Side-chain substitutions in a minibinder against a DinB family protein

The target was a DinB family protein from Bacteroidota: MSKPIITDYPANFAGYINQVPEDDLEQAFFNQREILPVFFLSITEEKSLFTYAEGKWTLREMLQHIIDAERIFNYRALCISRKESVSLPSFDENIYAANSHANKRSWQSLVDEFFHVRISSEDLYKSFTDEMLVQKGMANYKPINVVSIGFITVGHIYHHKKIIEQRYFGLTVPV

The starting binder was a 63-residue miniprotein: MTVFEELIESSDYTEEEKAKIRLFERQMEEVYEENPYPIDGPLENPEVAKTFEEVEEIIAKRR

Predicted complex (target, then binder):
């Protein structure tokens, strides 16, 4: 389950592929499962409501976005592995975050939900044959294969972890 | 090396095609600098969206 090449996914996802240090998808999921519990639980309920600037997401909205994206990516991986012939829809992450009411949820409940979804993600990818992993389908009218969705899922979280570390850590005042 | 840098070095793209690929990489870096959250939504800047479609066509021709 090696890292995809640029023709396996839409080029706008290359930045997420760049975030994944592992060349093996199973190892990428395993290593990230070791990292994320300590990272998410280092954020307190109070800090989870902070943002670094006006108009930017709180950490609760960001984790809700991560959960939503992983569910949608899992749906795409499932459908494409089953040789679905239609193009799967995109989603507008800003509309989804605005309508989620994530700030009314505790940080702990969002973290718990994330790991329930991640366990499902890992079980899904464990069920795939090598033929399924290279199966191509369509999402937002662009071709993508199943293994690419897996690496994008892992890289998307490393992208947001970097944003949290660079822009959110050290916050003292809510926006 | 980034995926785009590896692509440029490992292929026979023309200098015009390479310039377009490099432009797209810089444009995406600027997109994330301004708003670090987008993943699947539309590329709202029309110039970035045009460059994206051009780069996709360039990559597809080399399959």
């Amino acid at each position: 389950m090696s890292k995809p090449i640029i023709t396996d996914y839409p080029a706008n996802f290359a930045g997420y592929i760049n975030q994944v240090p592992e060349d093996d998808l199973e190892q990428a999921f395993f290593n990230q499962r070791e990292i994320l519990p300590v990272f998410f639980l280092s954020i307190t309920e109070e800090k989870s409501l902070f943002t670094y600037a006006e108009g930017k997401w709180t950490l609760r909205e960001m984790l809700q976005h991560i959960i939503d994206a992983e569910r949608i990516f899992n749906y795409r991986a499932l459908c494409i592995s089953r040789k679905e012939s239609v193009s799967l829809p995109s989603f507008d992450e800003n509309i989804y975050a605005a309508n989620s009411h994530a700030n009314k949820r505790s940080w702990q409940s969002l973290v718990d939900e994330f790991f329930h979804v991640r366990i499902s993600s890992e079980d899904l990818y464990k069920s795939f044959t090598d033929e399924m992993l290279v199966q191509k389908g369509m999402a937002n009218y662009k071709p993508i294969n199943v293994v690419s969705i897996g690496f994008i899922t892992v890289g998307h979280i490393y992208h947001h972890k970097k944003i949290i570390e660079q822009r959110y850590f050290g916050l003292t005042v809510p926006v | 090396m980034t995926v785009f840098e590896e692509l440029i070095e490992s292929s026979d793209y023309t200098e015009e095609e390479k310039a377009k690929i490099r432009l797209f990489e810089r444009q995406m870096e600027e997109v994330y600098e301004e708003n670090p959250y987008p993943i699947d939504g539309p590329l709202e800047n029309p110039e970035v969206a045009k460059t994206f479609e051009e780069v996709e066509e360039i990559i597809a021709k080399r399959r």

The binder's first and third helices lay against the target's N-terminal stretch, from Ile6 to Asn18, and its second helix reached target Asn12, Tyr16, His159 and Arg167. The loop that followed ran past target Trp57 toward Phe73, Arg76, Phe91 and Glu93. All structures and binding outcomes here were predicted by computer, and none was measured in an experiment. Each candidate was compared with its parent, the best design up to that point.

1. The first candidate had glycine in place of Tyr37, a binder loop residue that packed on target Trp57, Met62 and His160 and hydrogen-bonded to Tyr168 and the Trp57 backbone. With this substitution, binding was judged likely to be better, and the candidate became the parent. Glycine only grazed the target, but binder Pro36 gained contacts with target Trp57 and His160, and binder Tyr32 bonded to the backbone of target Gly15. Removing the ring may have let its neighbors settle more favorably.

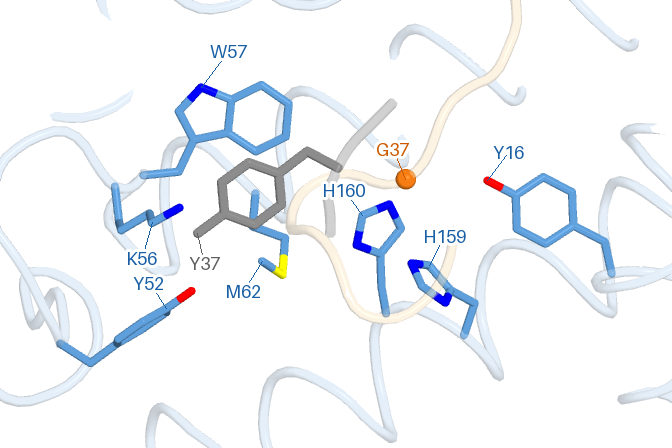
Glycine in place of Tyr37 near target Trp57, Met62 and His160, with the old side chain gray, the new one orange and target residues blue. Only one of the repeated predictions is pictured each time, with dashes for its possible hydrogen bonds; some don't hold up in repeat predictions, and the text doesn't count them.

2. Phenylalanine went in place of binder Tyr32, which packed on target Gly15, Tyr16 and His159 and hydrogen-bonded to the backbone of Asn12 and Gly15. This variant was a weaker predicted binder than the parent. The ring kept its packing but lost the hydrogen bonds, suggesting that the hydroxyl helped anchor the second helix.

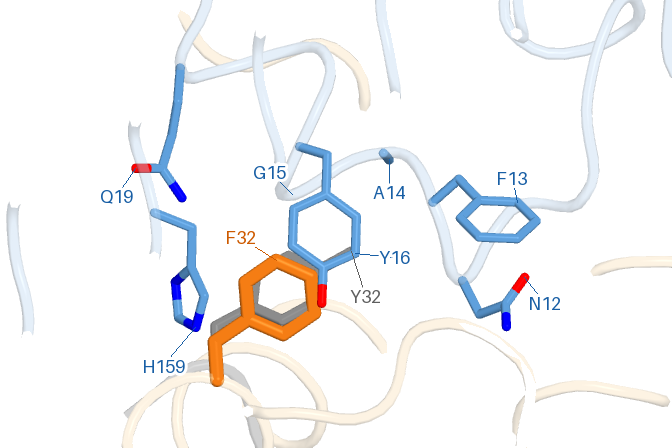
Phenylalanine in place of Tyr32, with target Asn12, Gly15, Tyr16 and His159.

3. This candidate carried tyrosine in place of Val3, tyrosine in place of Glu53 and threonine in place of Glu56. Val3 had packed on target Ile6, Ala14, Ile17 and Asn18, Glu53 had formed a salt bridge with target Lys142, and Glu56 had bonded to the target's Ala11 backbone. Once these were applied, predicted binding fell sharply. Binder Tyr3 missed target Ile6 and Ile17, Tyr53 traded the salt bridge for a hydrogen bond and packing, and Thr56 held no lasting contact. Any of these could have contributed.

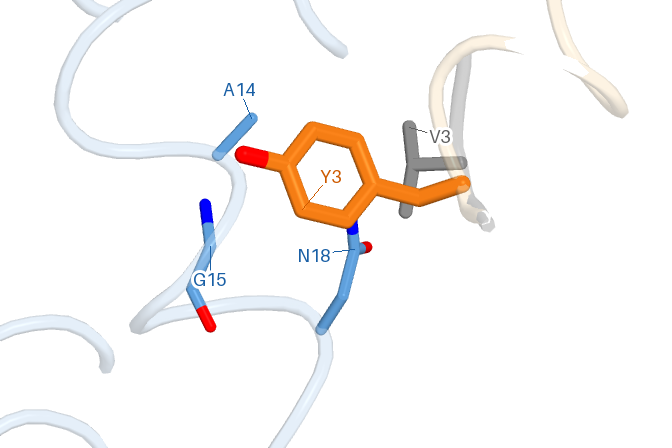
Tyrosine in place of Val3 near target Ala14, Gly15 and Asn18, with the old binder overlaid on the new pose.

4. The binder received leucine in place of Tyr32, tryptophan in place of Phe52 and threonine in place of Ile59. Besides the backbone bonds of Tyr32, the old residues supplied packing: Phe52 on target Ala11, Asn12 and Lys142, and Ile59 on target Ile6 and Thr7. Following these substitutions, the binder was expected to bind far less tightly. Leu32 made no hydrogen bonds, Trp52 lost target Ala11 and Thr59 lost target Ile6. The missing hydroxyl echoed candidate 2, although its share of the loss was unknown.

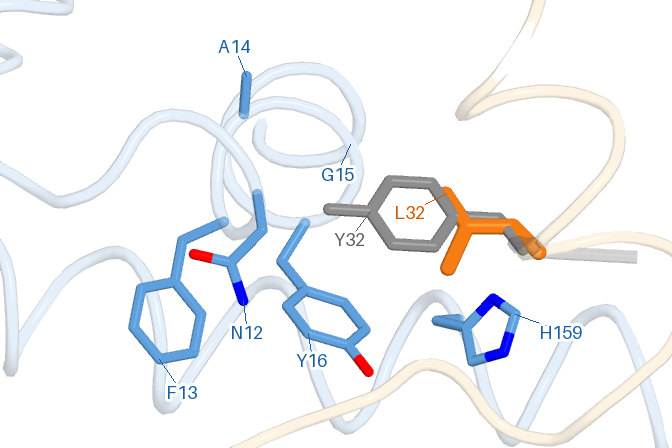
Leucine in place of Tyr32, with target Asn12, Gly15, Tyr16 and His159.

5. Next came alanine in place of Pro36, tyrosine in place of Ile39 and lysine in place of Ile59, the residue against target Ile6 and Thr7. Pro36 had touched target Trp57, His159 and His160, while Ile39 nestled among target Phe13, Phe73, Phe91, Glu93 and His156. The prediction was that binding was far down. Binder Lys59 added hydrogen bonds, but Ala36 kept only target Trp57 and Tyr39 made just glancing contact. Tyrosine may have been too large for that mostly aromatic pocket.

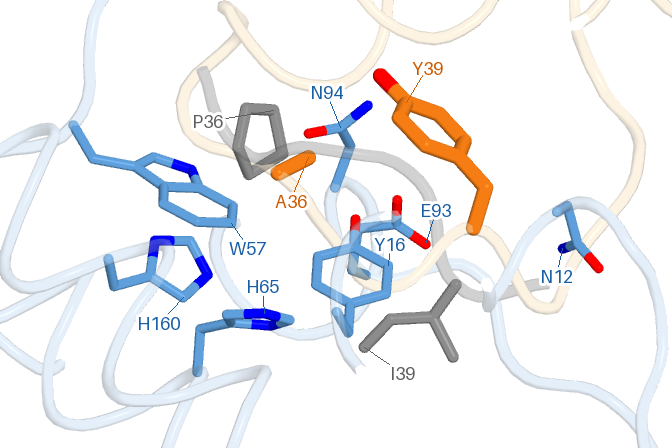
Tyrosine in place of Ile39 and alanine in place of Pro36, with target Tyr16, Trp57, Glu93 and His160.

6. This candidate had glutamate in place of Phe24, glutamine in place of Met28 and valine in place of Ile59. Phe24 had covered target Ala11 and Asn12, Met28 had touched Asn12, and Ile59 had met Ile6 and Thr7. With these made, the binder was predicted to bind much worse. It could not be placed reliably on the target, so no new contacts could be read. Making a hydrophobic face polar was one plausible cause.

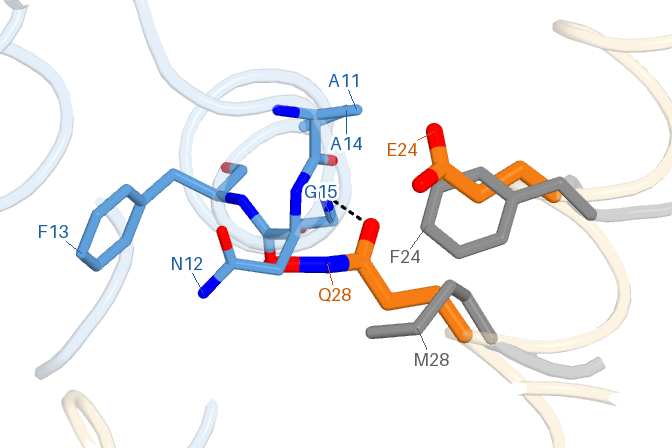
Glutamine in place of Met28 and glutamate in place of Phe24, with target Ala11 and Asn12.

7. The substitutions were alanine in place of Val3, phenylalanine in place of Asn35 and aspartate in place of Glu53. Val3 had sat in the target's Ile6 and Ile17 patch, Asn35 had brushed target Lys56, and Glu53 had paired with target Lys142. Binding was judged likely to be poorer. Binder Ala3 kept only target Ile6, Asp53 lost the salt bridge, and Phe35 found little to touch. The shortened side chains probably lacked reach, though neither was tested alone.

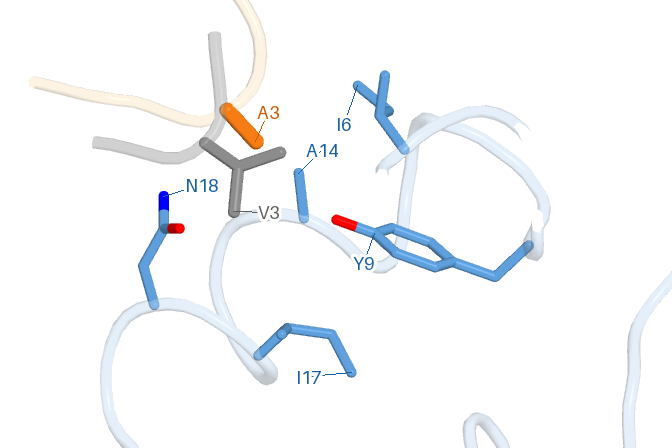
Alanine in place of Val3, with target Ile6, Ala14, Ile17 and Asn18.

8. Phenylalanine went in place of binder Pro36, which packed on target Trp57 and bonded through its backbone to His159 and His160. The variant was computed to be a weaker binder than the parent. The new ring spread over target Tyr52, Lys56, Trp57, Met62 and Ile163, but the His159 bond disappeared, as did one from binder Gly41 to target Glu93. Proline's hold on the loop's shape may have mattered more than extra packing.

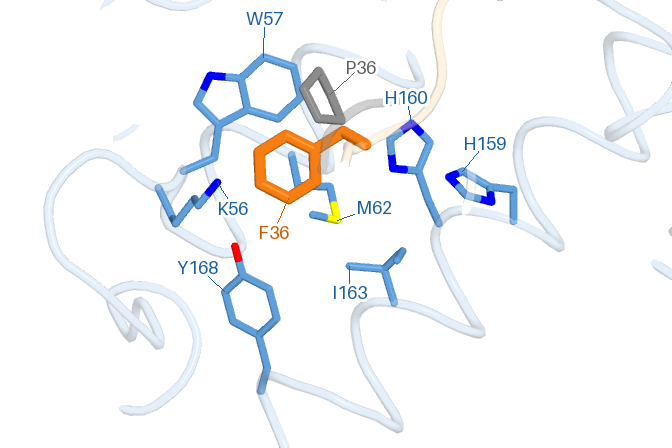
Phenylalanine in place of Pro36, with target Lys56, Trp57, Met62, His159 and Ile163.

9. This candidate had glycine in place of Asp40, which formed a salt bridge with target Arg76, bonded to the Phe91 backbone and packed on Ser90, Phe91 and Asn140. Once this was applied, predicted binding dropped steeply. Glycine retained none of those contacts, the binder shifted, and its Tyr32 lost its hydrogen bonds. The aspartate appeared to pin the loop and thereby help position the rest.

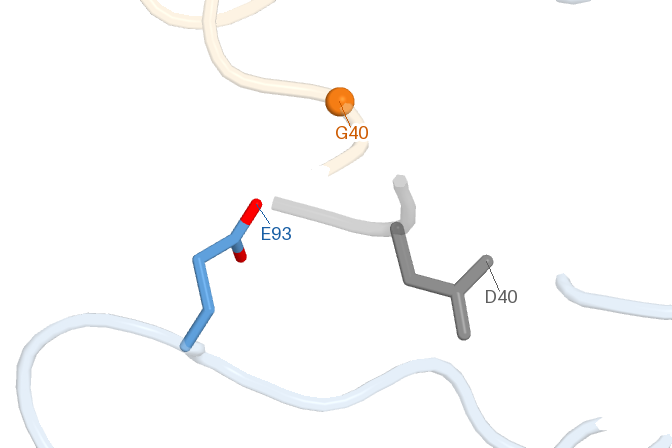
Glycine in place of Asp40 near target Glu93, with the old binder overlaid on the new pose.

10. The binder received glutamine in place of Glu33, leucine in place of Ile39 and tyrosine in place of Asp40. Glu33 and Asp40 had paired with target Arg167 and Arg76 respectively, and Ile39 had occupied the aromatic pocket. Following these substitutions, the binder was expected to hold the target much less tightly. No dependable binding arrangement emerged. Removing the acidic partners of these arginines was a likely contributor.

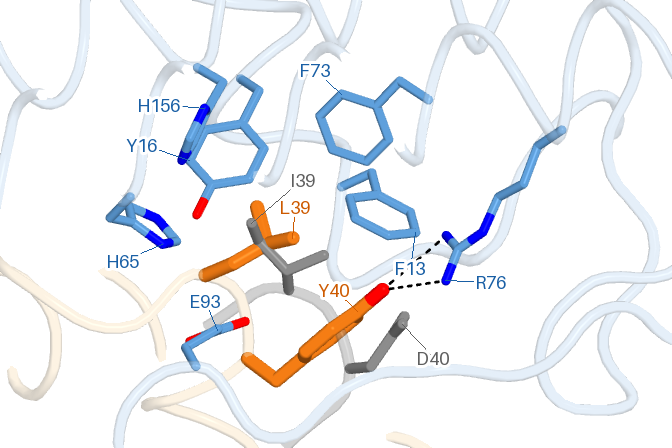
Leucine in place of Ile39 and tyrosine in place of Asp40, with target Phe13, Phe73, Arg76 and Glu93.

11. Next came histidine in place of Tyr32, arginine in place of Glu53 and tryptophan in place of Val55. Tyr32 had bonded to the target backbone, Glu53 had paired with target Lys142, and Val55 had skimmed target Ala11. The computed verdict was that binding was far down. The binder's placement was too uncertain to interpret, although a positive charge facing target Lys142 could have been unfavorable.

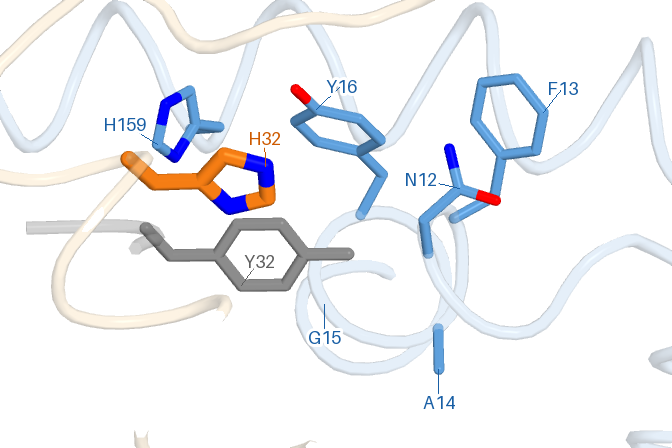
Histidine in place of Tyr32, with target Asn12, Gly15, Tyr16 and His159.

12. This candidate carried isoleucine in place of Glu33, methionine in place of Ile39 and asparagine in place of Glu56. The old residues had engaged, respectively, the target's Arg167, aromatic pocket and Ala11 backbone. With these made, the binder was predicted to bind far worse. Binder Asn56 preserved the Ala11 bond, but Ile33 could form no salt bridge and Met39 gave up the pocket packing, making only a backbone bond to target Asn12. Those losses were the likelier causes.

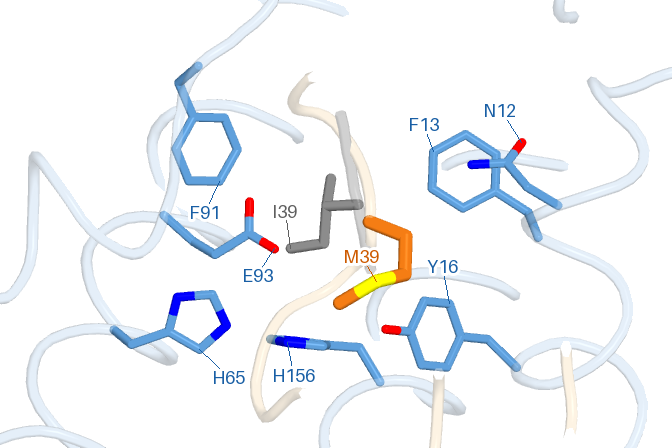
Methionine in place of Ile39, with target Asn12, Phe13, Phe91 and His156.

13. The substitutions were leucine in place of Val3, methionine in place of Glu33 and proline in place of Gly41. Val3 had packed around target Ile6 and Ile17, Glu33 had paired with target Arg167, and the Gly41 backbone had bonded to target Glu93. Binding was judged likely to be poorer. Binder Leu3 lost target Ile6, Met33 exchanged the salt bridge for packing on target Ile163, and Pro41, which has no backbone NH, lost the Glu93 bond. Their effects could not be separated.

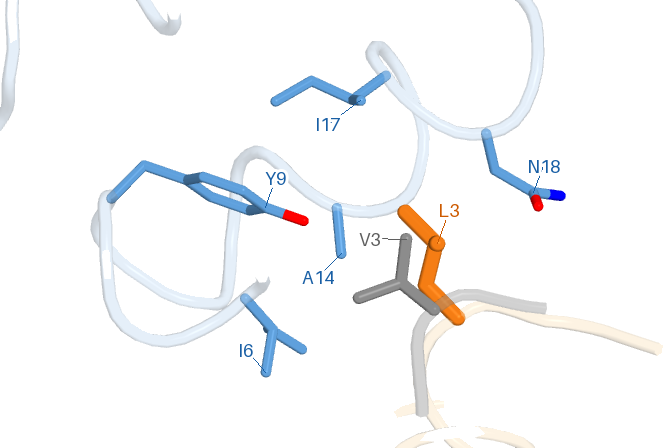
Leucine in place of Val3, with target Ile6, Ala14, Ile17 and Asn18.

14. Glutamate went in place of binder Asp40, the partner of target Arg76 and the Phe91 backbone. This variant was a much weaker predicted binder than the parent. The salt bridge survived, but the Phe91 hydrogen bond did not, and binder Ile39 lost target Phe13 and Phe73. An extra methylene apparently disturbed the loop. Taken with candidate 9, this suggested that the position needed aspartate's length as well as its charge.

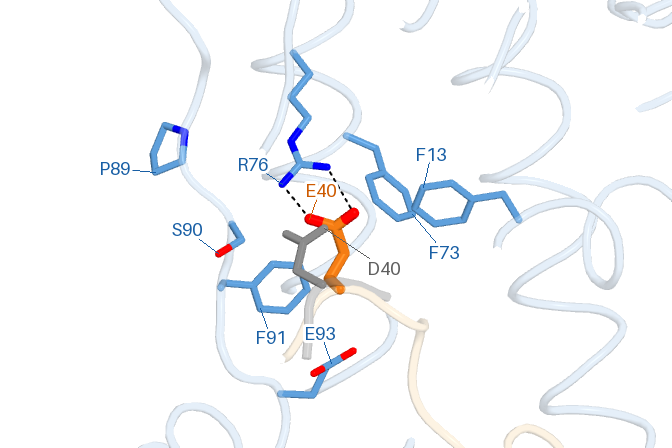
Glutamate in place of Asp40, with target Phe13, Phe73, Arg76 and Phe91.

15. This candidate had tryptophan in place of Asn35, which only brushed target Lys56. Once this was applied, predicted binding went down. The indole merely skimmed target Glu93, Asn94 and His159, and binder Gly41 lost its bond to Glu93. As with phenylalanine in candidate 7, the ring seemed to find no surface to settle on.

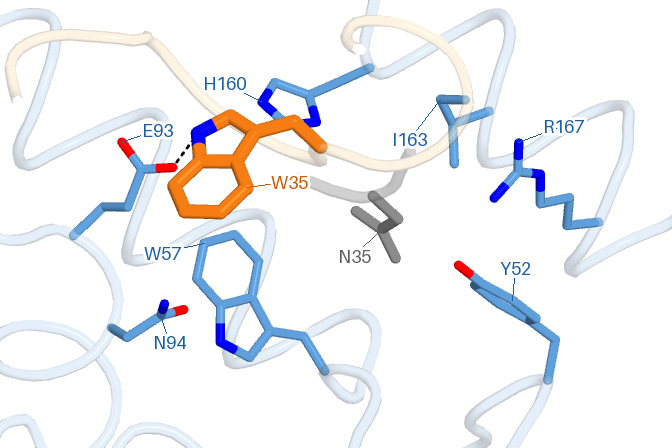
Tryptophan in place of Asn35, with target Trp57, Glu93 and Asn94.

16. The binder received tyrosine in place of Pro38, valine in place of Ile39 and glutamine in place of Arg63. Pro38 had bonded through its backbone to target Tyr16, Ile39 had filled the aromatic pocket, and Arg63 had lain near the like charge of target Lys136. Following these substitutions, the binder was expected to bind more tightly, and all three were kept. Binder Tyr38 retained the Tyr16 bond and added one to target Asn12, Val39 still packed on target Phe73 and Phe91, and Gln63 rested on target Thr7. The added bond and relief of charge repulsion may have helped, but no substitution was isolated.

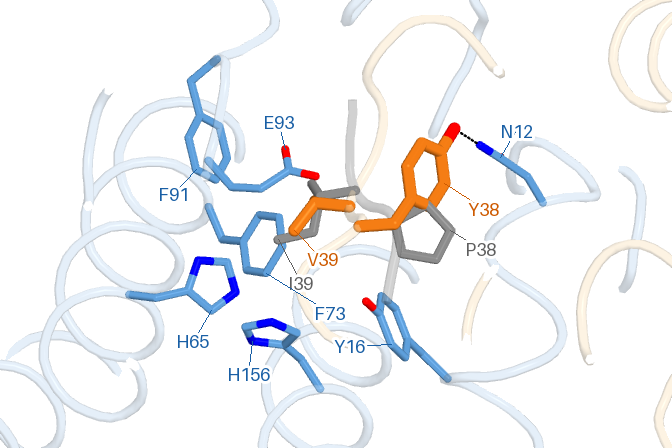
Valine in place of Ile39 and tyrosine in place of Pro38, with target Asn12, Tyr16, Phe73 and Phe91.

Candidate 16 was the best overall, carrying Gly37, Tyr38, Val39 and Gln63. It was predicted to bind far better than the starting design, with a confidently modelled interface.

Its sequence was: MTVFEELIESSDYTEEEKAKIRLFERQMEEVYEENPGYVDGPLENPEVAKTFEEVEEIIAKRQ

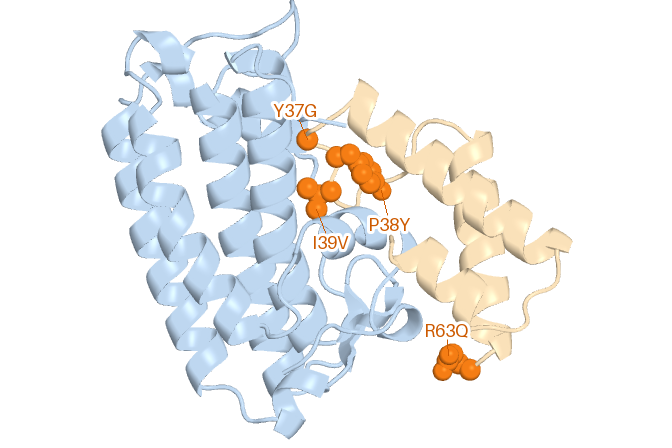
The whole final complex, with the target pale blue, the binder pale orange and side chains that differ from the start shown as orange spheres.

The predictions favored a precisely fitted binder loop: proline at 36, glycine over tyrosine at 37, and aspartate at 40 to meet target Arg76. They also favored tyrosine at binder position 32, whose hydroxyl could reach the target backbone. With less certainty, since these were changed only in groups, they favored tyrosine at 38, a beta-branched hydrophobic residue at 39 against target Phe73 and Phe91, and a neutral residue at 63. On similar evidence, they supported keeping binder Val3, Phe24, Met28, Phe52 and Ile59 against the target's N-terminal stretch, and binder Glu33 and Glu53 opposite target Arg167 and Lys142. They argued against large rings at binder positions 35 and 36, against dropping the hydroxyl at 32, and against lengthening or removing the side chain at 40.